Client: My target is the putative ankyrin repeat protein RF_1158 from Rickettsia felis: MNDPKQIEKLYKLIAAGEGFNPNSPLGSMMVETQALTKKFAVISFFGAVEKRELDMIKTFVEKGEIDINVKNLVPQGLILTRPTTALGIAIAQGNSEEVIKYLLANGADPKLAFDDFKKSANIDGINQLIKIAPDMIACRKKYMNLNN

My starting design is a 92-residue minibinder: MKVSLLIRAAPPVLDKRALRLLRQLEEIGGKEAEEIALDFANLHVNIERGMKRAPKIAKDKREVERFIRQLRERLERLFKELEKFIEELRRQ

Folding the sequences together gives this model.
């Protein structure tokens, strides 16, 4: 009954944060703790993008700690016109060519950045996006037609 | 899942206080004690892991210290809640 494989499986379950009962007396505390940890990771990831820290960005993406397309929906002031994703922020802030290349190579979705630039009427952002993701030309054509 | 197996599988982060409480659950036995012990170990290990990793994934010292403080507060609540559950199980 003391199978070393059973002990190793249990340790991996505990380390992964799995196997708890979310409806148990302690399960809700685990859910809240996981949410807090995810929120901290998202804040840290966007901080790395804003500071153009490519090695730290790679760490978040390659270790699977965040979704590369995660939306930063934390309000910043009275009128929120900032992009909601890492790719959009990198484009809008400029001087982020290496970060932009990495994000696109690893599954960052240009449509999400386009949608944000459309909502804020940021034509310069749309034009910059097309330079690096030409597939967005069709989306710009559709947007320009609707505004005519 | 036997609590004795959980104690043997527990990483070194579980200190004497945690192990004492897990041994009390082992003495009580039963499915409810086994479920509580697993949830406790799971939460304790993940809180400690979060605190250890925070300075490695963020450079903003203020944000790291705030996050670690939040996790320490949850750890203290965890031990208090476990002690309450052990008292409740012994009264049954």
């Amino acid at each position: 009954m003391n199978d070393p494989k059973q002990i190793e499986k249990l340790y991996k379950l505990i380390a992964a944060g799995e196997g708890f009962n979310p409806n148990s007396p302690l399960g809700s505390m685990m859910v809240e703790t996981q949410a807090l940890t995810k929120k901290f990771a998202v804040i840290s990831f966007f901080g790395a993008v804003e500071k153009r820290e490519l090695d730290m960005i790679k760490t978040f993406v390659e270790k699977g700690e965040i979704d590369i397309n995660v939306k930063n929906l934390v309000p910043q002031g009275l009128i929120l016109t900032r992009p909601t994703t890492a790719l959009g922020i990198a484009i809008a802030q400029g001087n982020s060519e290496e970060v932009i290349k990495y994000l696109l190579a690893n599954g960052a979705d240009p449509k999400l950045a386009f949608d944000d630039f459309k909502k804020s009427a940021n034509i310069d952002g749309i034009n910059q996006l097309i330079k690096i993701a030409p597939d967005m030309i069709a989306c710009r054509k559709k947007y320009m037609n609707l505004n005519n | 899942m036997k609590v004795s197996l959980l104690i043997r599988a527990a990483p070194p982060v579980l200190d004497k206080r945690a192990l004492r409480l897990l041994r009390q659950l082992e003495e009580i036995g039963g499915k409810e004690a086994e479920e509580i012990a697993l949830d406790f170990a799971n939460l304790h290990v993940n809180i400690e892991r979060g605190m250890k990793r925070a300075p490695k994934i963020a450079k903003d010292k203020r944000e790291v210290e705030r996050f670690i403080r939040q996790l320490r507060e949850r750890l203290e609540r965890l031990f208090k809640e476990l002690e309450k559950f052990i008292e409740e199980l012994r009264r049954q």

What does the site look like?

Consultant: It is mostly helical and hydrophobic. The binder's first helix meets target I7, L10 and I14. Its third helix runs past target I14, F20, L26 and M30 toward F40, and its fourth covers target T33, L36 and F40. These structures and all the binding effects that follow, however plausible, are computed rather than measured.

Client: Call the best design so far the template. Does L to Y at position 5 make it a better binder?

Consultant: No, it is predicted to be a worse one. In the first helix, binder L5 lies against target Q6, I7 and L10. Tyrosine trades those for target N2, which suggests the larger ring fits this mostly hydrophobic patch poorly. The starting design remains the template.

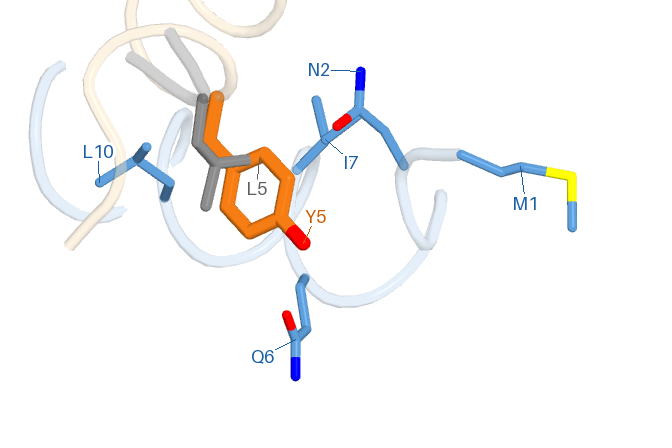
L to Y at position 5, with the old side chain gray, the new one orange, and target residues including N2, Q6, I7 and L10 blue. Only one of the repeated predictions is pictured each time, with dashes for its possible hydrogen bonds; the discussion ignores those that don't recur across predictions.

Client: If that mutation comes with A to M at position 54, is the result stronger or weaker?

Consultant: Far weaker, by prediction, and the mutant cannot be placed reliably on the target. Binder A54, in the third helix, sits against target F40. Methionine may crowd that spot, but it is never tried without the tyrosine.

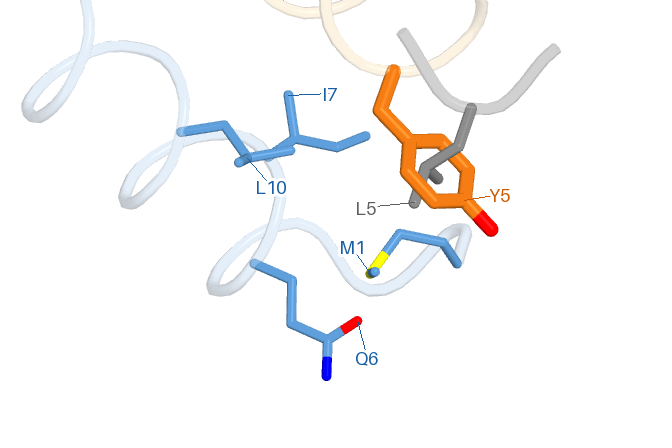
L to Y at position 5 in the double mutant, with target Q6, I7 and L10.

Client: Which describes N to S at position 42, stronger than the template or weaker?

Consultant: Neither; modelled binding is equivalent. Binder N42, in the third helix, touches target G17 and hydrogen bonds to the backbone of target E18. Serine instead bonds to the backbone of target I14 and touches target I14 and F20, apparently an even exchange. The template keeps asparagine.

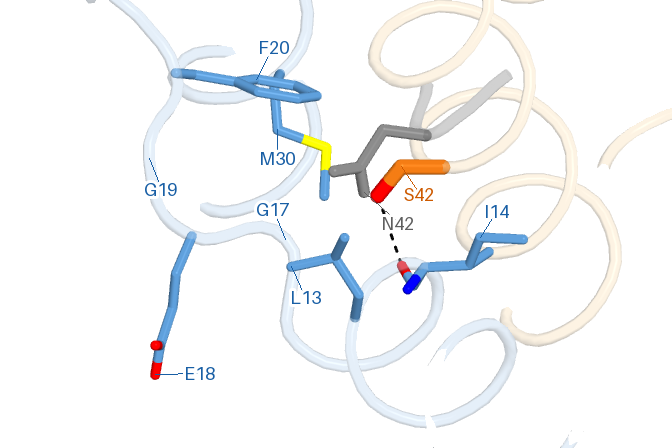
N to S at position 42, with target I14, G17, E18 and F20.

Client: What does A to N at position 58 do to binding?

Consultant: It strengthens predicted binding. Binder A58, in the loop after the third helix, touches target F40. Asparagine keeps that contact and also reaches target S44, forming a hydrogen bond. Pairing an amide with this small polar residue likely explains the gain. This mutant becomes the template.

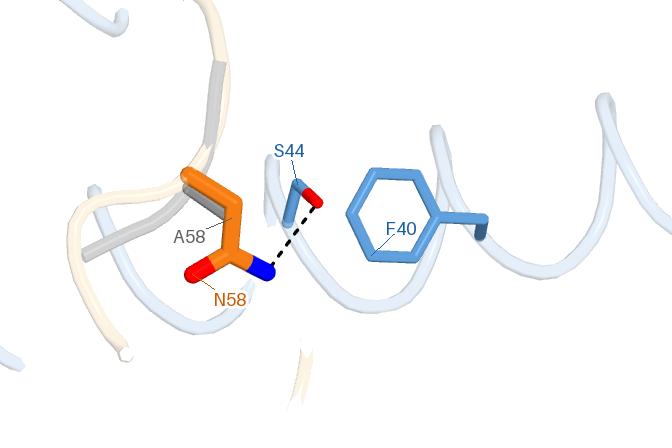
A to N at position 58, with target F40 and S44.

Client: What does R to E at position 8 do to affinity?

Consultant: It lowers predicted affinity sharply. Binder R8, in the first helix, rests against target N2. The mutation reverses its charge, but the mutant has no dependable bound structure, so contacts cannot explain the loss.

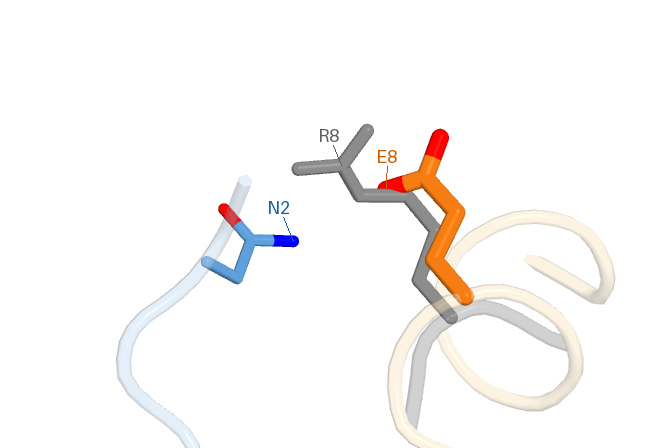
R to E at position 8 near target N2, with the old binder laid onto the new pose.

Client: Is the mutant with E to K at position 63 a better binder than the template?

Consultant: No, they are predicted to be on par. Binder E63, in the fourth helix, only grazes target F40 and I43. Lysine settles against target I43, probably through its hydrocarbon stem, yet neither charge seems preferred. The template keeps glutamate.

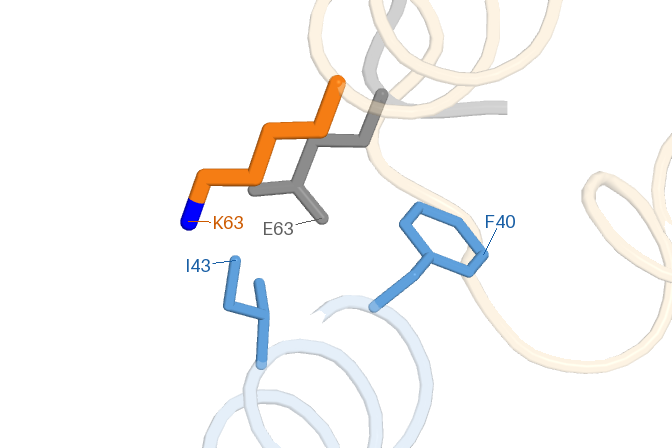
E to K at position 63, with target F40 and I43.

Client: Does K to V at position 56 make this a better binder?

Consultant: No, a far worse one in the predictions. Both side chains merely brush target M56, so the local contact doesn't explain it. Branched valine may unsettle the end of the third helix. Farther away, the first helix loses contacts with target L10 and I14 and gains others nearer the target's N-terminus.

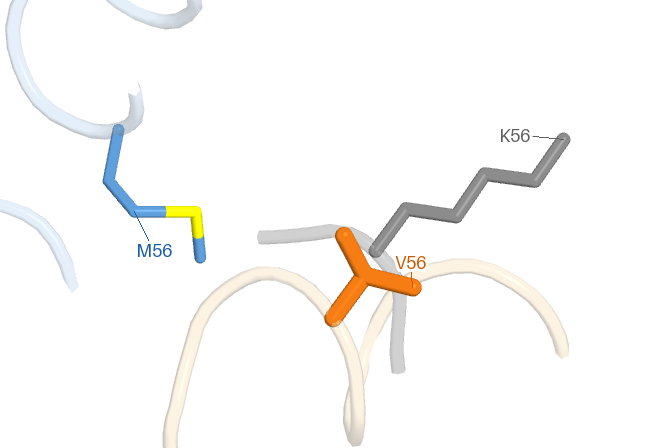
K to V at position 56, with target M56.

Client: With N to V at position 46, would you call the result stronger or weaker?

Consultant: Neither; computed binding is comparable. In this template, binder N46 leans on target M30 from the third helix, and valine does the same. A more hydrophobic side chain seems to add little, so asparagine stays.

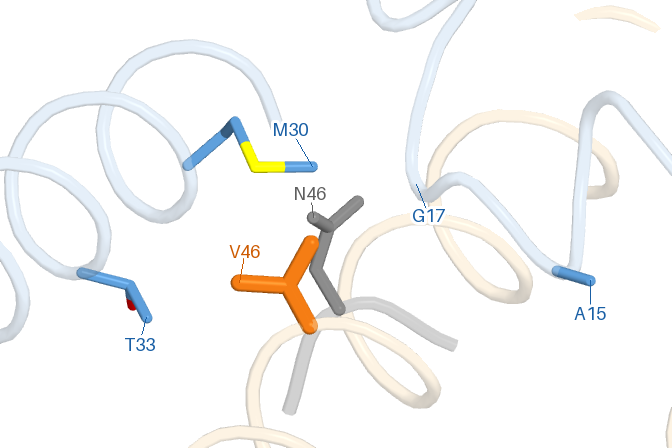
N to V at position 46, with target A15, G17, M30 and T33.

Client: Is N to Y at position 42 better described as stronger than the template, or weaker?

Consultant: Neither; it is expected to bind equivalently. Binder N42 now touches target I14 and G17. Tyrosine adds target A15, F20 and M30, with a hydrogen bond to the backbone of A15. The site evidently has room for a ring, but the broader contact brings no advantage and is not kept.

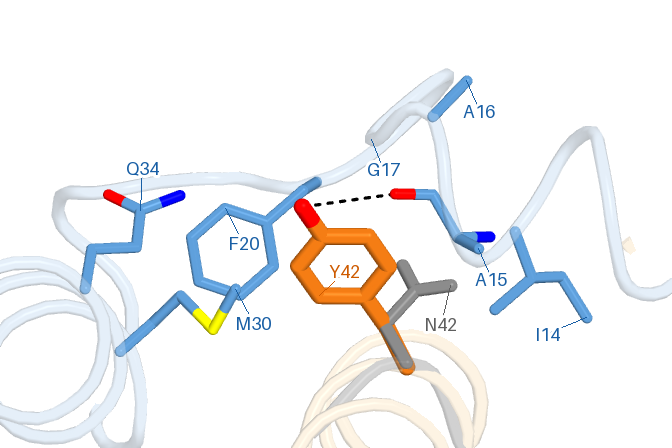
N to Y at position 42, with target I14, A15, G17, F20 and M30.

Client: What does R to I at position 74 do to binding?

Consultant: It strengthens modelled binding slightly. Binder R74, in the fourth helix, forms a salt bridge with target E32 and touches target T33. Isoleucine lies against target M29 and E32. Hydrophobic contact with the methionine may just outweigh the lost charge pair. This mutant, which also carries N58, is the new template.

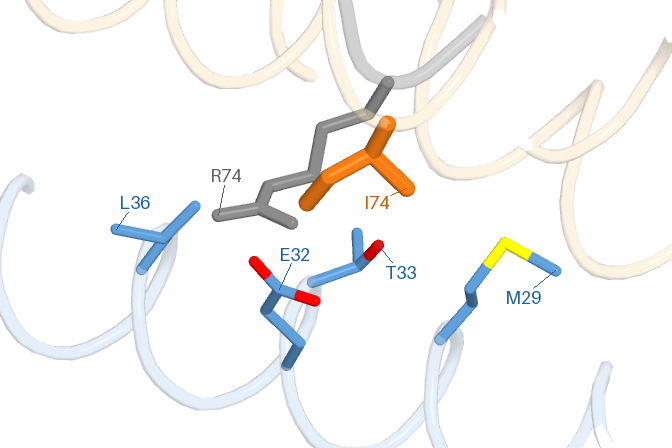
R to I at position 74, with target M29, E32 and T33.

Client: How does I to Y at position 36 affect affinity?

Consultant: Predicted affinity holds steady. Binder I36, in the third helix, meets target L26, and tyrosine extends that contact to target P25. Either seems to offer enough nonpolar surface there, and the template is unchanged.

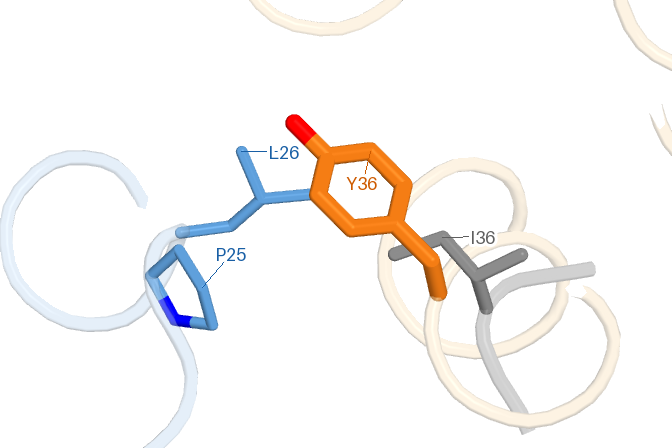
I to Y at position 36, with target P25 and L26.

Client: Is the version with N to L at position 58 better than the template?

Consultant: No, it is predicted to be a far poorer binder, with no trustworthy placement on the target. Leucine is similar in size but cannot make the hydrogen bond from binder N58 to target S44. Alanine lacks that bond too and still docks, so leucine's branched, nonpolar bulk may also fit badly beside target F40.

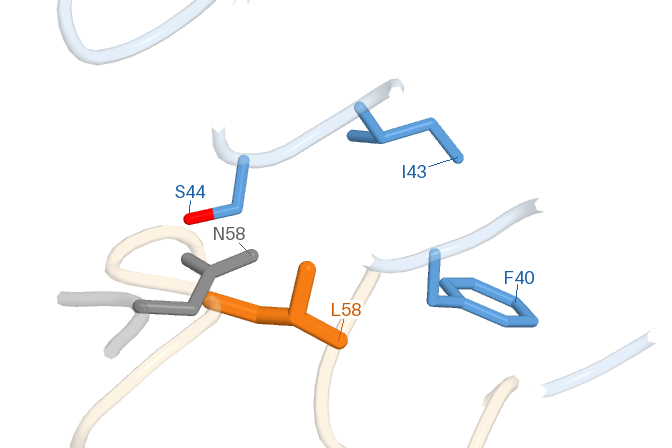
N to L at position 58, with target F40, I43 and S44.

Client: Do V to W at position 45 and I to Y at position 74 make a better binder?

Consultant: No, a slightly worse one, as modelled. In the third helix, binder V45 touches target I14, and tryptophan adds target A15. Binder Y74 hydrogen bonds to target E32 and reaches target L36, but gives up isoleucine's contact with target M29. Neither ring can be blamed separately.

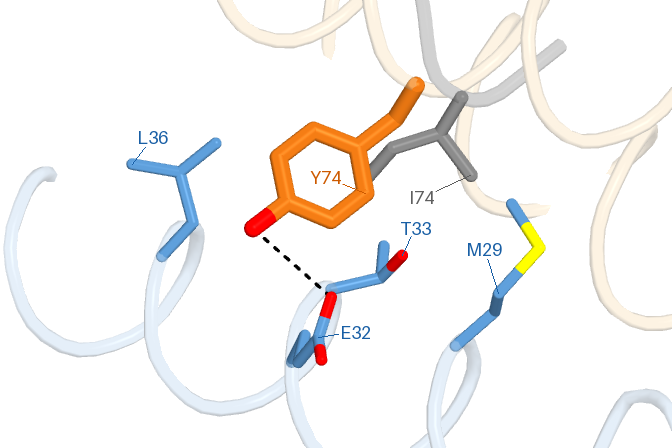
I to Y at position 74, with target M29, E32 and L36.

Client: With F to K at position 40 and L to I at position 78, is the result stronger or weaker?

Consultant: Much weaker in the predictions, and its bound arrangement is uncertain. Binder F40, in the third helix, skims target L26, while binder L78, in the fourth, rests on target L26 and M29. A charge near that hydrophobic patch, or altered branching in the helix, could be responsible.

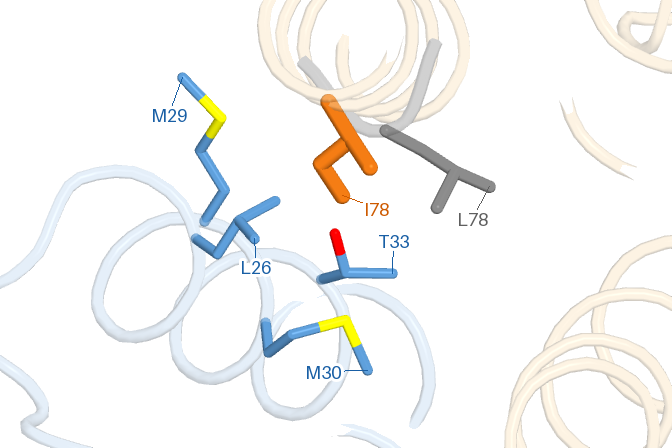
L to I at position 78 near target L26 and M29, with the old binder laid onto the new pose.

Client: Which describes A to T at position 10 with L to G at position 78, stronger or weaker?

Consultant: A stronger binder, by prediction. Binder A10, in the loop after the first helix, has no steady target contact, and threonine only brushes target Y11 and I14. Binder G78 retains just a trace of leucine's contact with target L26 and M29. Elsewhere, binder L6 gains target L10 and binder R8 hydrogen bonds to target N2. The contacts at the mutated positions don't explain the gain, and neither mutation can take sole credit. Both join the template.

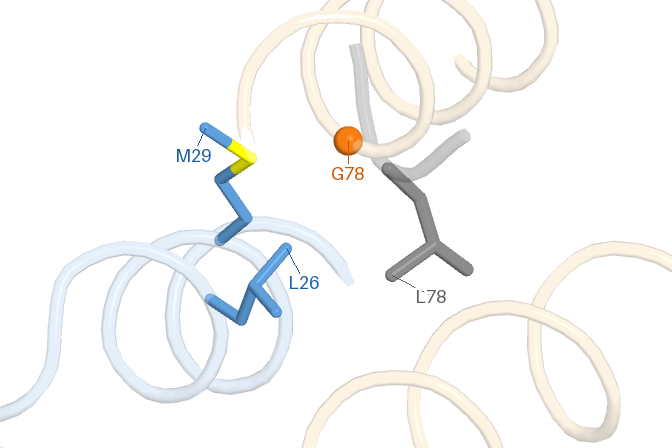
L to G at position 78, with target L26 and M29.

Client: What do K to M at position 59 and I to L at position 74 do to binding?

Consultant: Nothing notable; computed binding holds steady. Binder K59, in the loop, loses its salt bridge with target E53, and methionine hardly reaches target M56. Binder I74 touches only target E32 in this template, while leucine adds target M29 and T33. A loss and a gain may cancel, or both may be small. Neither is kept.

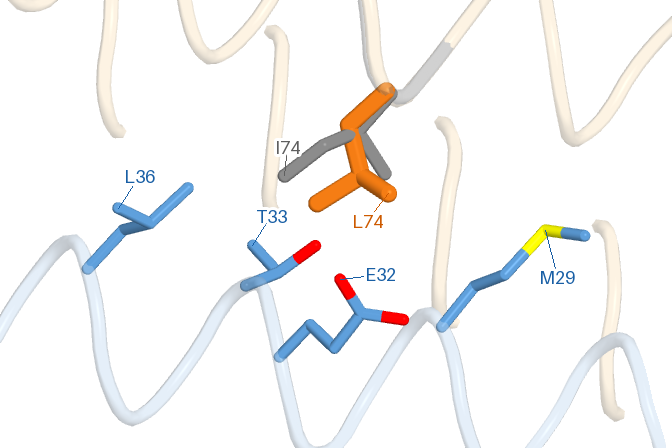
I to L at position 74, with target M29, E32 and T33.

Client: On the present template, what does R to E at position 8 do to affinity?

Consultant: Nothing meaningful is predicted. Glutamate keeps arginine's contact and hydrogen bond with target N2 and also touches target I7. An asparagine amide can partner either side chain. The earlier sharp loss may therefore reflect that template or its uncertain modelling, rather than a need for positive charge. Arginine stays.

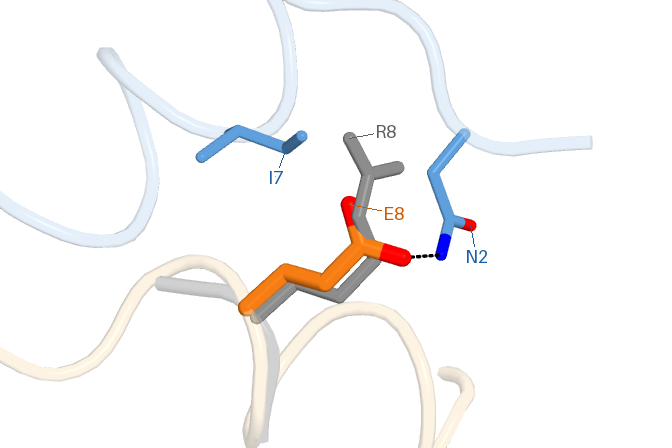
R to E at position 8, with target N2 and I7.

Client: Is the mutant with A to N at position 41 and I to R at position 74 better than the template?

Consultant: No, their expected binding is on par. Binder position 41, in the third helix, only grazes target I14 with either residue. Binder R74 turns isoleucine's contact with target E32 back into a salt bridge and touches target L36. The pair brings no net benefit, so the template stands.

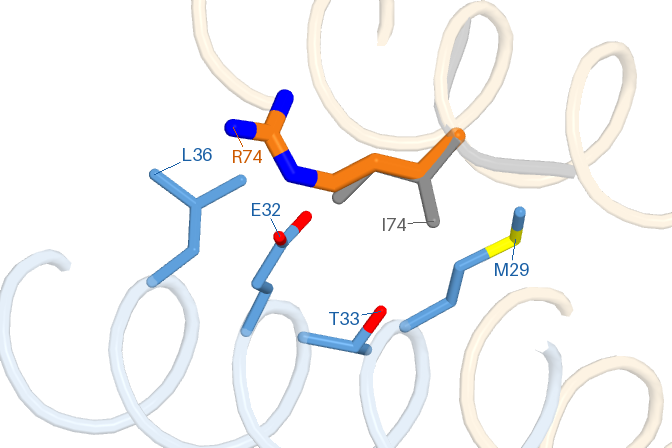
I to R at position 74, with target E32 and L36.

Client: Which design is best overall?

Consultant: The one with A to T at position 10, A to N at position 58, R to I at position 74 and L to G at position 78. It is predicted to bind far better than the start, and its interface is modelled with confidence.

Its sequence is: MKVSLLIRATPPVLDKRALRLLRQLEEIGGKEAEEIALDFANLHVNIERGMKRAPKINKDKREVERFIRQLREILERGFKELEKFIEELRRQ

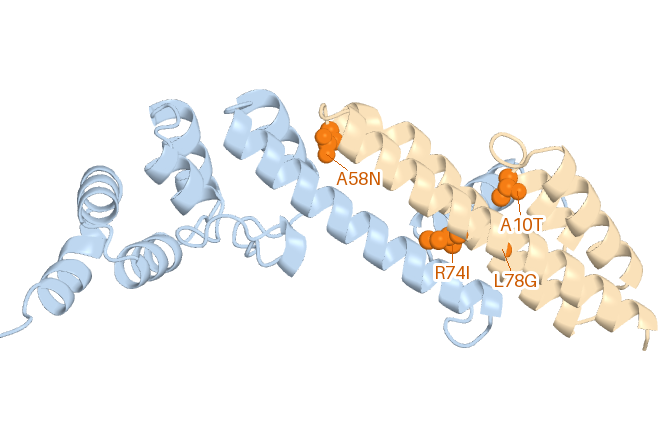
The whole final complex, with the target pale blue, the binder pale orange and the side chains that differ from the start as orange spheres.

Client: So what does this target want from a binder?

Consultant: The predictions favor a long hydrophobic face with well-placed hydrogen bonds. Binder L5, L6 and A9 cover target L10, binder L38 and V45 cover target I14, and binder L43 meets target M29 and M30. Binder A54, I57 and F67 gather around target F40. On the polar side, binder D39 bonds to target N21 and S24, while binder R53, K59 and R77 pair with target E65, E53 and E32, respectively.

The clearest preference is for asparagine at binder position 58, within reach of target S44. Leucine suits binder position 5, and an aliphatic side chain has at most a slight edge at 74. Threonine at 10 and glycine at 78 are favored as a pair. Binder positions 36, 42, 46 and 63 tolerate the alternatives tried, and extra contact there brings no predicted gain.

The predictions argue against tyrosine at 5, valine at 56 and leucine at 58. They also disfavor three combinations: methionine at 54 with tyrosine at 5, lysine at 40 with isoleucine at 78 and, mildly, large aromatics at both 45 and 74.